# Side-chain changes in a nanobody designed against Shewanella FliT

The target is FliT from Shewanella, the flagellar biosynthesis chaperone for FliD.

Target sequence: MVNEKQLDELNKELGILMDEILSLPVDDEKTEILVSNLQGMVSRRQNLLSMYLNEIKDKQLLNEQLLLSKKFEDTAKKIQQERQDLLSVLKKGKRQLNVYKSVDSNR

The binder is a 114-residue nanobody, numbered sequentially rather than by an antibody scheme.

Starting sequence: DVQLQESGGGLVQAGGSLRLSCAASGSTFSDNTVGWWRQAPGKEREFVARIITEGFTLLADSVKGRFTISIDSAENTLALQMNRLKPEDTAVYYCFAISKRRYWGQGTQVTVSS

Co-folded model of the target and the binder:
């Protein structure tokens, strides 16, 4: 049985974790671990909400929780995409250097 | 590209109020994760407030009960109402949004004198 207090606490923890990530530089070493934790919390929240869906009788409360689910998921995806884009740029920079050195040595 | 412009900073006596505003171009605040961060001299940037939905906002413990965050969707502006200001609220306040990447405003100075 889903406890409304458990869901409220998870919502706050999720928001705080997102704000902690957003307070750090995108390339900070802690970001990888924090983003992994964020992904797990979003998944855990979704599981709790799906169990609670059939017990919520207040339509306004249900709609608020579904809107929160969308916002949390959207924000998590943006954070993940931002990091993936940065890592892709850094990887392309290293690849260009290696290609340049490879051509030089073969010729 | 998203461009953010803060306004409303200034000098205020302790106990006073200020209202910060942030205008955006290139995107809408309602489609993004948006909020306010601040940086005091010699300190790291810290979270102040974030709006997740109209019904769910997050505030740093140090400003709970004193600050309120809101979005005006019609004007595409983000606001931070700051009441009962304290000297420790003195900082540069930054408007923040994330879409494909993070966007920060230039910042607006808030100075609270004792």
């Amino acid at each position: 049985m889903v406890n409304e207090k458990q869901l409220d606490e998870l919502n706050k923890e999720l928001g705080i974790l997102m704000d902690e990530i957003l307070s750090l530089p995108v390339d900070d070493e802690k970001t990888e671990i924090l983003v992994s934790n964020l992904q797990g919390m979003v998944s855990r929240r979704q599981n709790l909400l799906s169990m609670y869906l059939n017990e919520i009788k207040d339509k306004q409360l249900l709609n608020e929780q579904l809107l929160l689910s969308k916002k949390f998921e959207d924000t998590a995806k943006k954070i993940q995409q931002e990091r993936q884009d940065l890592l892709s740029v850094l990887k392309k920079g290293k690849r260009q250097l290696n290609v340049y050195k490879s051509v030089d040595s073969n010729r | 590209d998203v461009q953010l412009q803060e306004s409303g900073g200034g000098l205020v006596q302790a106990g006073g109020s200020l209202r910060l505003s942030c205008a955006a171009s290139g995107s809408t605040f309602s489609d993004n994760t948006v909020g306010w961060w601040r940086q005091a001299p010699g300190k790291e940037r810290e979270f102040v407030a974030r709006i997740i939905t109209e019904g769910f906002t997050l505030l740093a413990d140090s400003v709970k009960g004193r600050f309120t965050i809101s979005i005006d969707s019609a004007e595409n502006t983000l606001a931070l109402q700051m009441n009962r200001l304290k000297p420790e609220d003195t900082a540069v306040y930054y408007c923040f949004a994330i879409s494909k990447r993070r966007y920060w405003g230039q910042g607006t100075q808030v100075t609270v004198s004792s």

The site on FliT spans the helical stretches Asn11 to Ser23 and Leu67 to Glu82, together with the loop residues Leu24 and Val26. Nothing here is measured: all structures and effects on binding are predicted. Each variant is compared with its parent, the best design up to that point.

## Thr28→Ile + Thr33→Ile

Benchmarked against the starting design, this variant ranks lower for predicted binding and is dropped. Both changes lie in CDR1, where position 28 has no stable target contact before or after. Ile33 still touches FliT Thr75 but lacks the hydroxyl that hydrogen bonds to it, and the binder's framework Trp37 loses its hydrogen bond to FliT Ser23. The contacts do not establish which change is responsible.

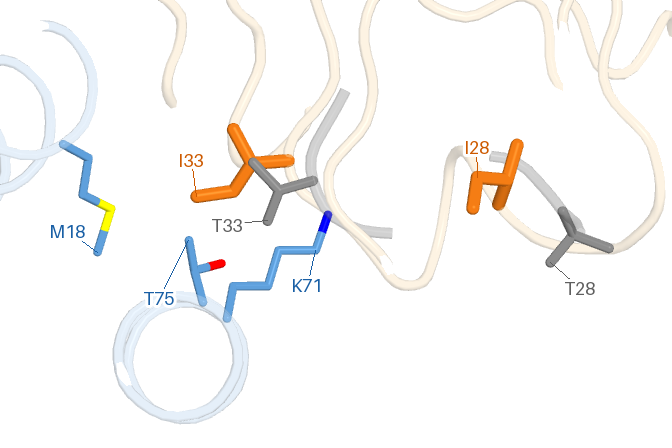
Thr33→Ile and Thr28→Ile with FliT Met18, Lys71 and Thr75, showing old side chains in gray, new ones in orange and target residues in blue. Throughout, dashed lines are the polar contacts of just the one model drawn; the discussion ignores those that don't recur across predictions.

## Arg50→Tyr + Arg102→Tyr

These changes probably weaken binding greatly, and no reliable complex is predicted. In the parent, CDR2 Arg50 forms a salt bridge with FliT Asp19. CDR3 Arg102 forms another with FliT Glu82 and hydrogen bonds to the target backbone at Ile21, Leu22 and Leu24. Neutral tyrosine can make neither salt bridge, a plausible cause of the decline.

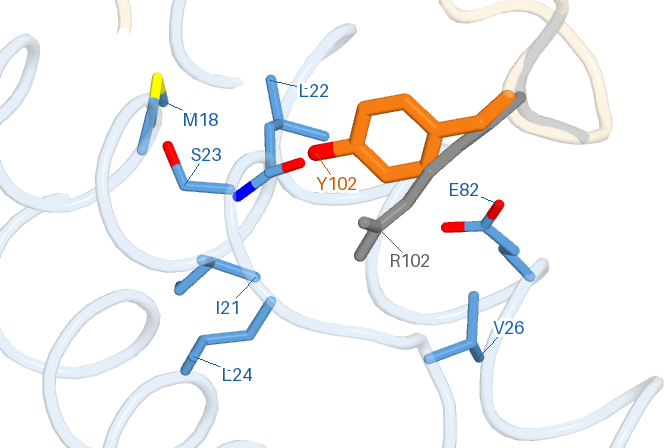
Arg102→Tyr, laid onto the parent's pose, with FliT Ile21, Leu22, Leu24 and Glu82.

## Thr33→Val + Ser99→Asp

Against the target, this form is predicted to perform better than the parent. Val33 gives up the hydrogen bond to FliT Thr75 but stays against that residue and also reaches FliT Met18, as does the binder's Ile52. CDR3 position 99 only grazes FliT Lys78 as either serine or aspartate.

The hydrogen bond from position 33 thus appears dispensable, and valine may fit here better than the larger isoleucine. Aspartate near a lysine could also help, so neither change alone earns the credit. Both are carried forward.

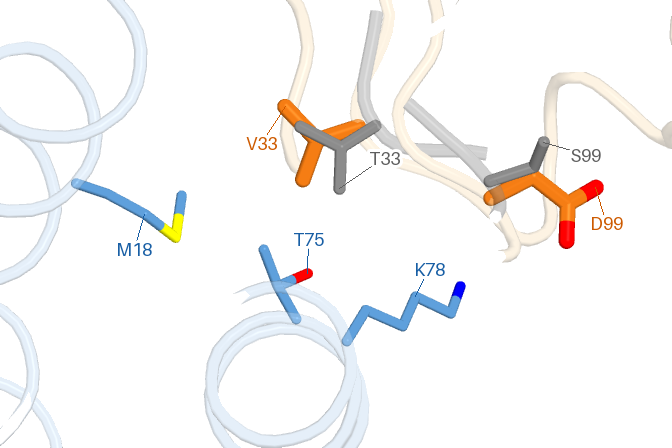
Thr33→Val and Ser99→Asp with FliT Met18, Thr75 and Lys78.

## Asp31→Gln + Asn32→Arg

For this variant, binding is expected to be much weaker than the parent's, and its placement is uncertain. In the parent's CDR1, Asp31 lies at the fringe of FliT Lys71 and Lys78, while Asn32 hydrogen bonds to Lys78. Removing a negative charge and adding a positive one beside these lysines is likely unfavorable.

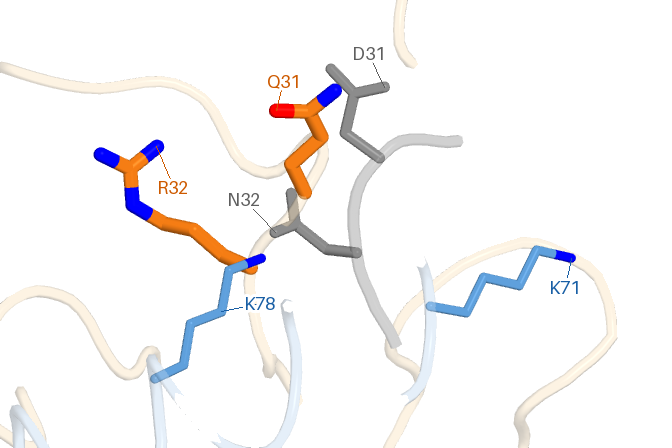
Asp31→Gln and Asn32→Arg with FliT Lys71 and Lys78.

## Asp31→Arg + Arg50→Asn

The binder with these changes is predicted to bind far less tightly than the parent, and in a different pose. Asn50 hydrogen bonds to FliT Glu64 in place of the salt bridge to Asp19, and Arg31 ends up brushing FliT Lys12. Losing the ion pair, or reversing a charge beside the target's lysines, may destabilize the original arrangement.

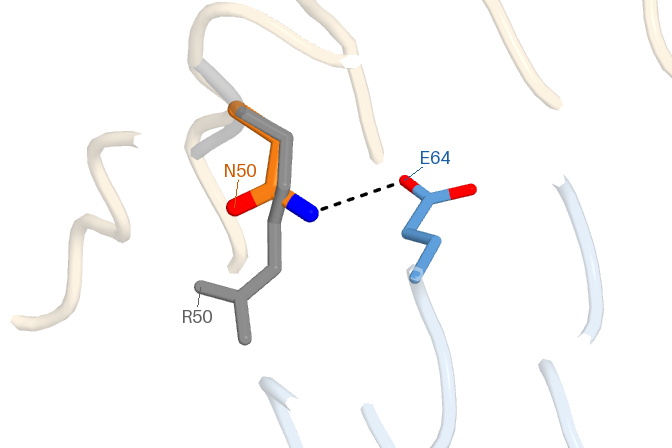
Arg50→Asn with FliT Glu64, the old binder laid onto the new pose.

## Thr53→Trp + Arg102→Phe

Relative to the parent, this variant ranks far lower for predicted binding and has no dependable pose. CDR2 Thr53 rests against FliT Leu67 and Leu68, where tryptophan may be too bulky. Phenylalanine at binder position 102 can neither donate side-chain hydrogen bonds to the target backbone nor pair with FliT Glu82.

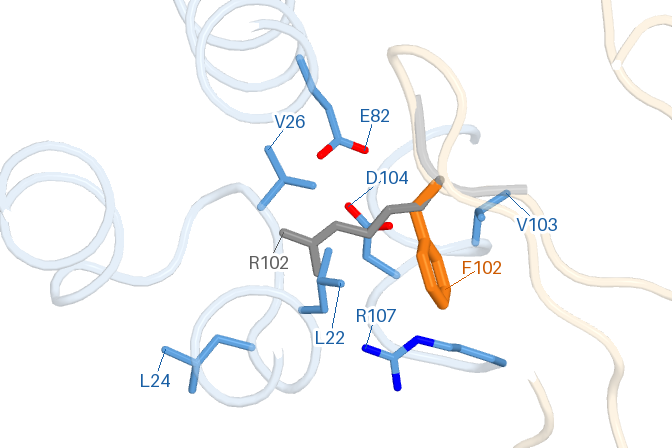
Arg102→Phe, laid onto the parent's pose, with FliT Leu22, Leu24, Val26 and Glu82.

## Asp31→Trp + Arg101→Asn

The likely effect is a large loss of binding, with no well-defined complex. The changes remove the binder's acid near FliT Lys71 and Lys78, and a CDR3 arginine that lies against FliT Glu82. Poorer charge matching may contribute, but the parent's modest contacts at these positions do not explain so large a drop.

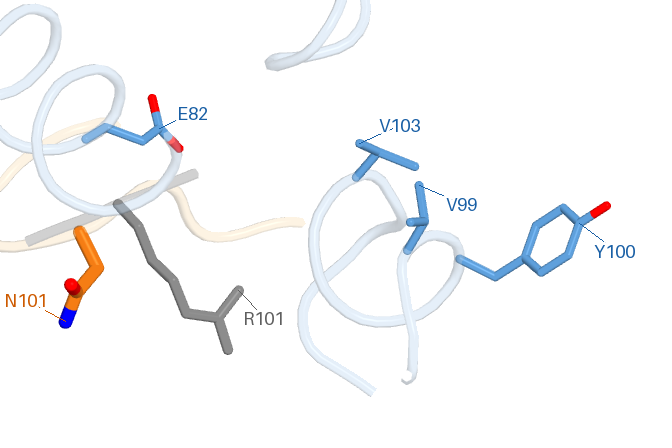
Arg101→Asn with FliT Glu82, Val99, Tyr100 and Val103.

## Leu58→Arg + Ile98→Leu

This form performs far better than the parent in the predictions. In CDR2, Leu58 makes only marginal contact with FliT Asp19, whereas Arg58 forms a salt bridge with it and lies along FliT Ile16. That acid now pairs with both Arg50 and Arg58 of the binder.

In CDR3, Leu98 keeps the contacts of isoleucine with FliT Leu22 and Lys78, and adds Thr75 and a backbone hydrogen bond to Lys78. The binder's Asp31, Asp99 and Trp37 also gain hydrogen bonds, although Val33 loses touch with FliT Thr75. Better charge pairing and a closer CDR3 fit may both contribute. This variant becomes the parent.

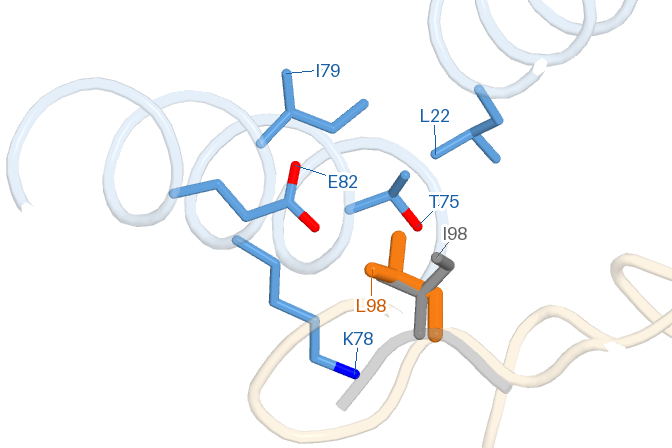
Ile98→Leu with FliT Leu22, Thr75, Lys78, Ile79 and Glu82.

## Leu98→Tyr + Asp99→Tyr

Binding is expected to be weaker than the parent's. Tyr98 retains leucine's contacts and extends to FliT Ile79 and Glu82, with new hydrogen bonds, and Tyr99 keeps the backbone hydrogen bond to FliT Lys78. However, the binder's Trp37 loses contact with FliT Leu22, and the negative charge near Lys78 is gone. These losses may matter, but the added contacts leave the result hard to explain.

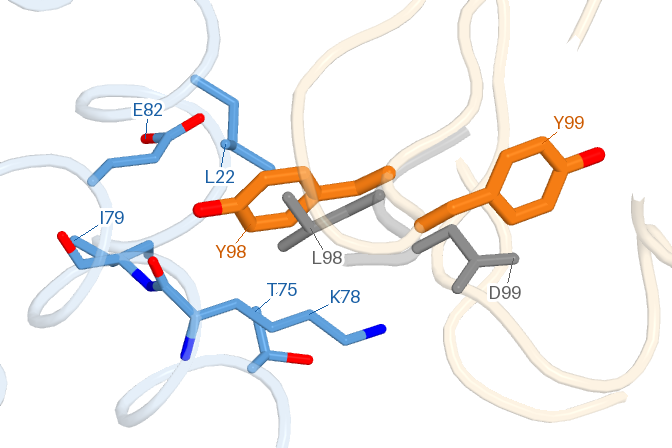
Leu98→Tyr and Asp99→Tyr with FliT Leu22, Thr75, Lys78, Ile79 and Glu82.

## Ser30→Ile + Phe56→Ser

This binder should, by prediction, hold FliT less tightly than the parent. CDR1 position 30 keeps its backbone hydrogen bond to FliT Lys71, although the neighboring Asp31 loses its own. In CDR2, Phe56 covers FliT Asn11, Leu68 and Phe72, while the small, polar Ser56 scarcely reaches Leu68. Uncovering this largely hydrophobic patch is a plausible cost.

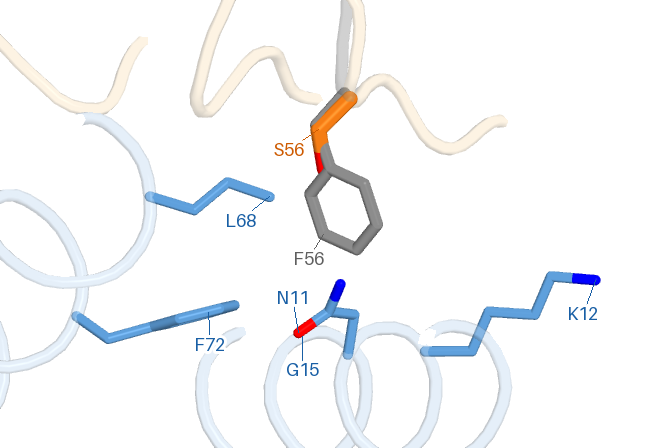
Phe56→Ser with FliT Asn11, Leu68 and Phe72.

## Phe96→Val + Arg102→Trp

Compared with the parent, this variant ranks much lower for predicted binding and cannot be placed reliably. Both original CDR3 residues contact FliT Leu22. Valine offers less surface for that leucine, and tryptophan lacks the charge and flexible reach with which Arg102 engages FliT Glu82 and the backbone around Leu22.

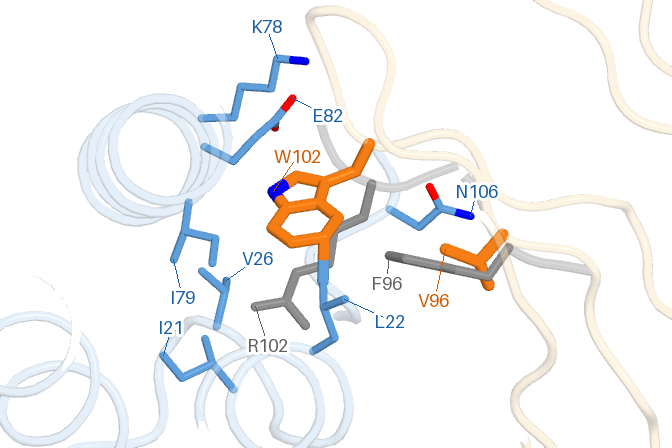
Arg102→Trp and Phe96→Val with FliT Ile21, Leu22, Val26 and Glu82.

## Phe56→Tyr + Arg102→Lys

These changes probably leave binding about unchanged, and the parent is retained. Tyr56 stays against FliT Asn11 and Leu68, loses Phe72, and hydrogen bonds to Asn11 and Gln65. Lys102 still hydrogen bonds to the target backbone at Leu22 and Leu24, but loses the bond to Ile21 and the salt bridge to Glu82.

Unless the effects offset each other, both conservative changes are tolerated. A positively charged donor for the target backbone may matter more at position 102 than the salt bridge itself.

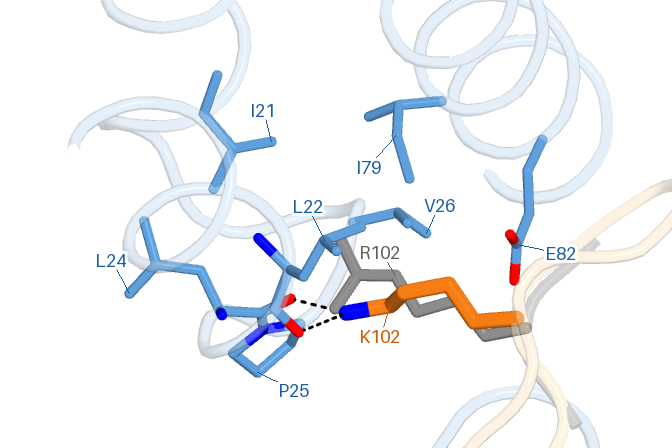
Arg102→Lys with FliT Ile21, Leu22, Leu24 and Glu82.

## Ile52→Tyr + Arg58→Gln

Against FliT, this form is predicted to perform far worse than the parent. CDR2 Tyr52 keeps contact with FliT Lys71 but trades Met18 for Leu68 and Phe72. Gln58 hydrogen bonds to the target backbone at Asn11, giving up Ile16 and the salt bridge to Asp19. The binder's Trp37 and Leu98 also lose hydrogen bonds, suggesting that the larger ring or the missing charge disturbs the wider fit.

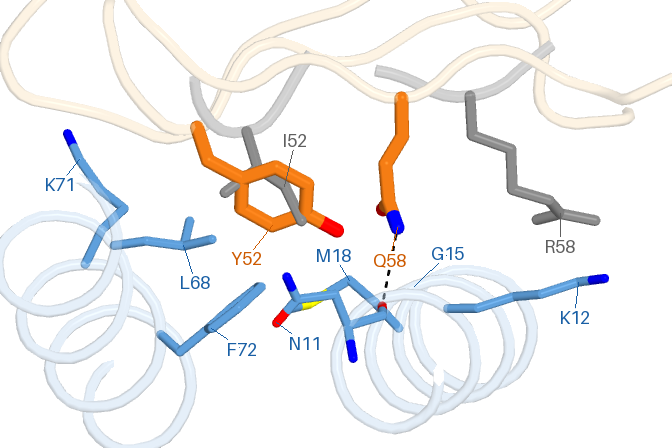
Ile52→Tyr and Arg58→Gln with FliT Asn11, Met18, Leu68, Lys71 and Phe72.

## Phe96→Asn + Arg101→Ile

Weaker binding than the parent's is expected here. Neither new CDR3 residue has a lasting target contact, whereas Phe96 rests on FliT Leu22 and Arg101 skims Glu82. The binder's Leu98 also loses FliT Thr75 and its hydrogen bond to Lys78. Replacing a ring with a small polar group beside Leu22 may loosen the loop's fit.

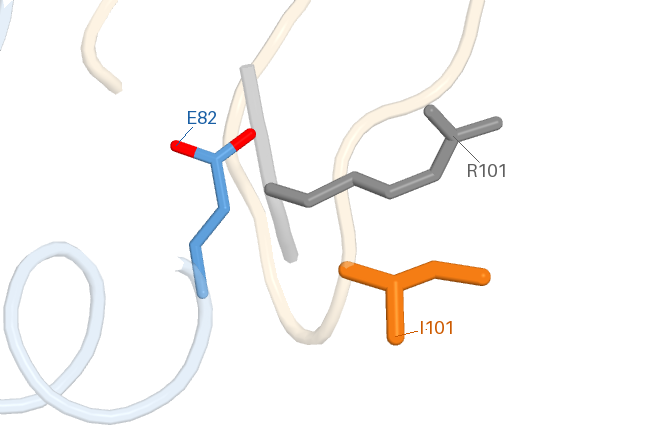
Arg101→Ile with FliT Glu82.

## Ile52→Leu + Arg58→Glu

This binder is predicted to bind much less strongly than the parent, with no trustworthy pose. Glu58 replaces a salt-bridge partner of FliT Asp19 with a like charge, making repulsion a likely factor. Leucine also alters the shape that Ile52 presents to FliT Met18 and Lys71, and its effect cannot be separated.

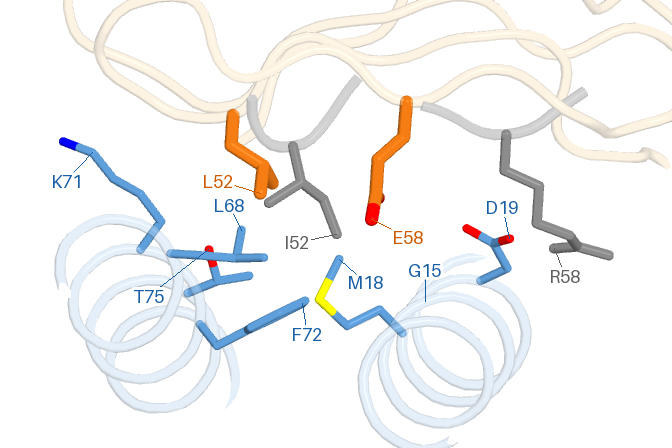
Ile52→Leu and Arg58→Glu with FliT Met18, Asp19, Lys71 and Phe72.

## Phe56→Leu + Arg102→Leu

Set against the parent, this variant ranks far lower for predicted binding, and its pose shifts. Leu56 keeps FliT Asn11 and Phe72 but exchanges Leu68 for Lys12. Leu102 has none of arginine's polar contacts and instead meets FliT Val99 and Tyr100, while the binder's Trp37 leaves FliT Leu22 and Ser23. The shift is consistent with position 102 anchoring this end of the interface.

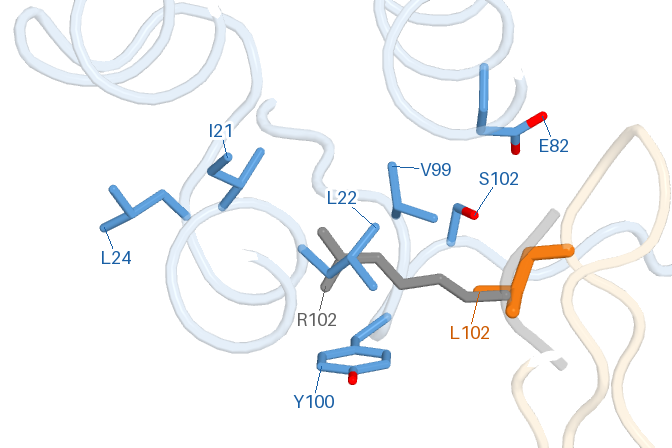
Arg102→Leu with FliT Leu22, Leu24, Glu82, Val99 and Tyr100.

## Arg58→Tyr + Leu98→Pro

These changes most likely weaken binding sharply, and no convincing complex is predicted. Tyr58 cannot form the salt bridge to FliT Asp19. Proline constrains the CDR3 backbone and lacks leucine's reach across FliT Leu22, Thr75 and Lys78. Either change could account for the loss.

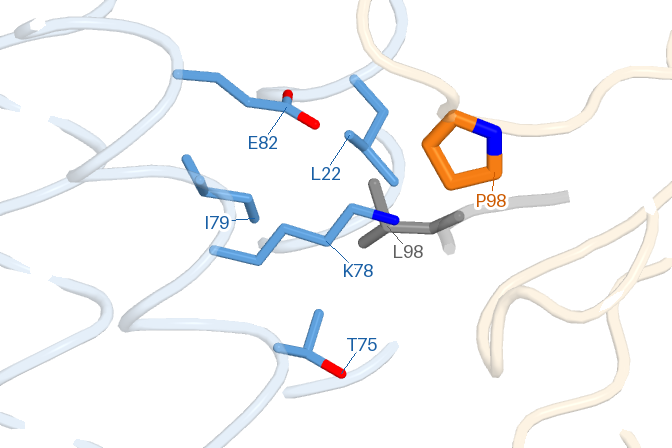
Leu98→Pro with FliT Leu22, Thr75, Lys78, Ile79 and Glu82.

## Final design and interface requirements

The best design carries Thr33→Val + Leu58→Arg + Ile98→Leu + Ser99→Asp. Its predicted binding is far better than that of the start, and its interface is modelled with confidence.

Final sequence: DVQLQESGGGLVQAGGSLRLSCAASGSTFSDNVVGWWRQAPGKEREFVARIITEGFTRLADSVKGRFTISIDSAENTLALQMNRLKPEDTAVYYCFALDKRRYWGQGTQVTVSS

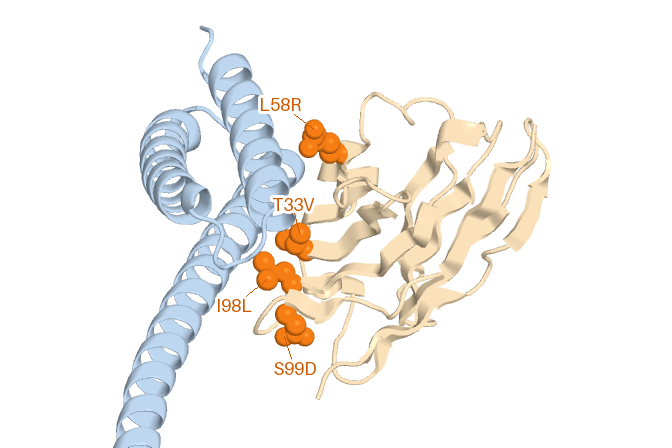
The final complex, with FliT in pale blue, the binder in pale orange and side chains that differ from the start as orange spheres.

Because every variant pairs two changes, preferences at single positions are inferences. The predictions favor arginines at binder positions 50 and 58, paired with FliT Asp19. They also favor arginine, or possibly lysine, at position 102, reaching the target backbone around Leu22 and Leu24. Near FliT Lys71 and Lys78, they favor the acidic and polar residues Asp31, Asn32 and Asp99.

The favored nonpolar core has the binder's Trp37, Phe96 and Leu98 around FliT Leu22, Ile52 against Met18, and an aromatic ring at position 56 over Leu68. Compact side chains appear to suit binder positions 33 and 53. The predictions argue against removing the charge at 50, 58 or 102, adding positive charge beside the target's lysines, shrinking the rings at 56 and 96, and placing bulky aromatics or proline at 98.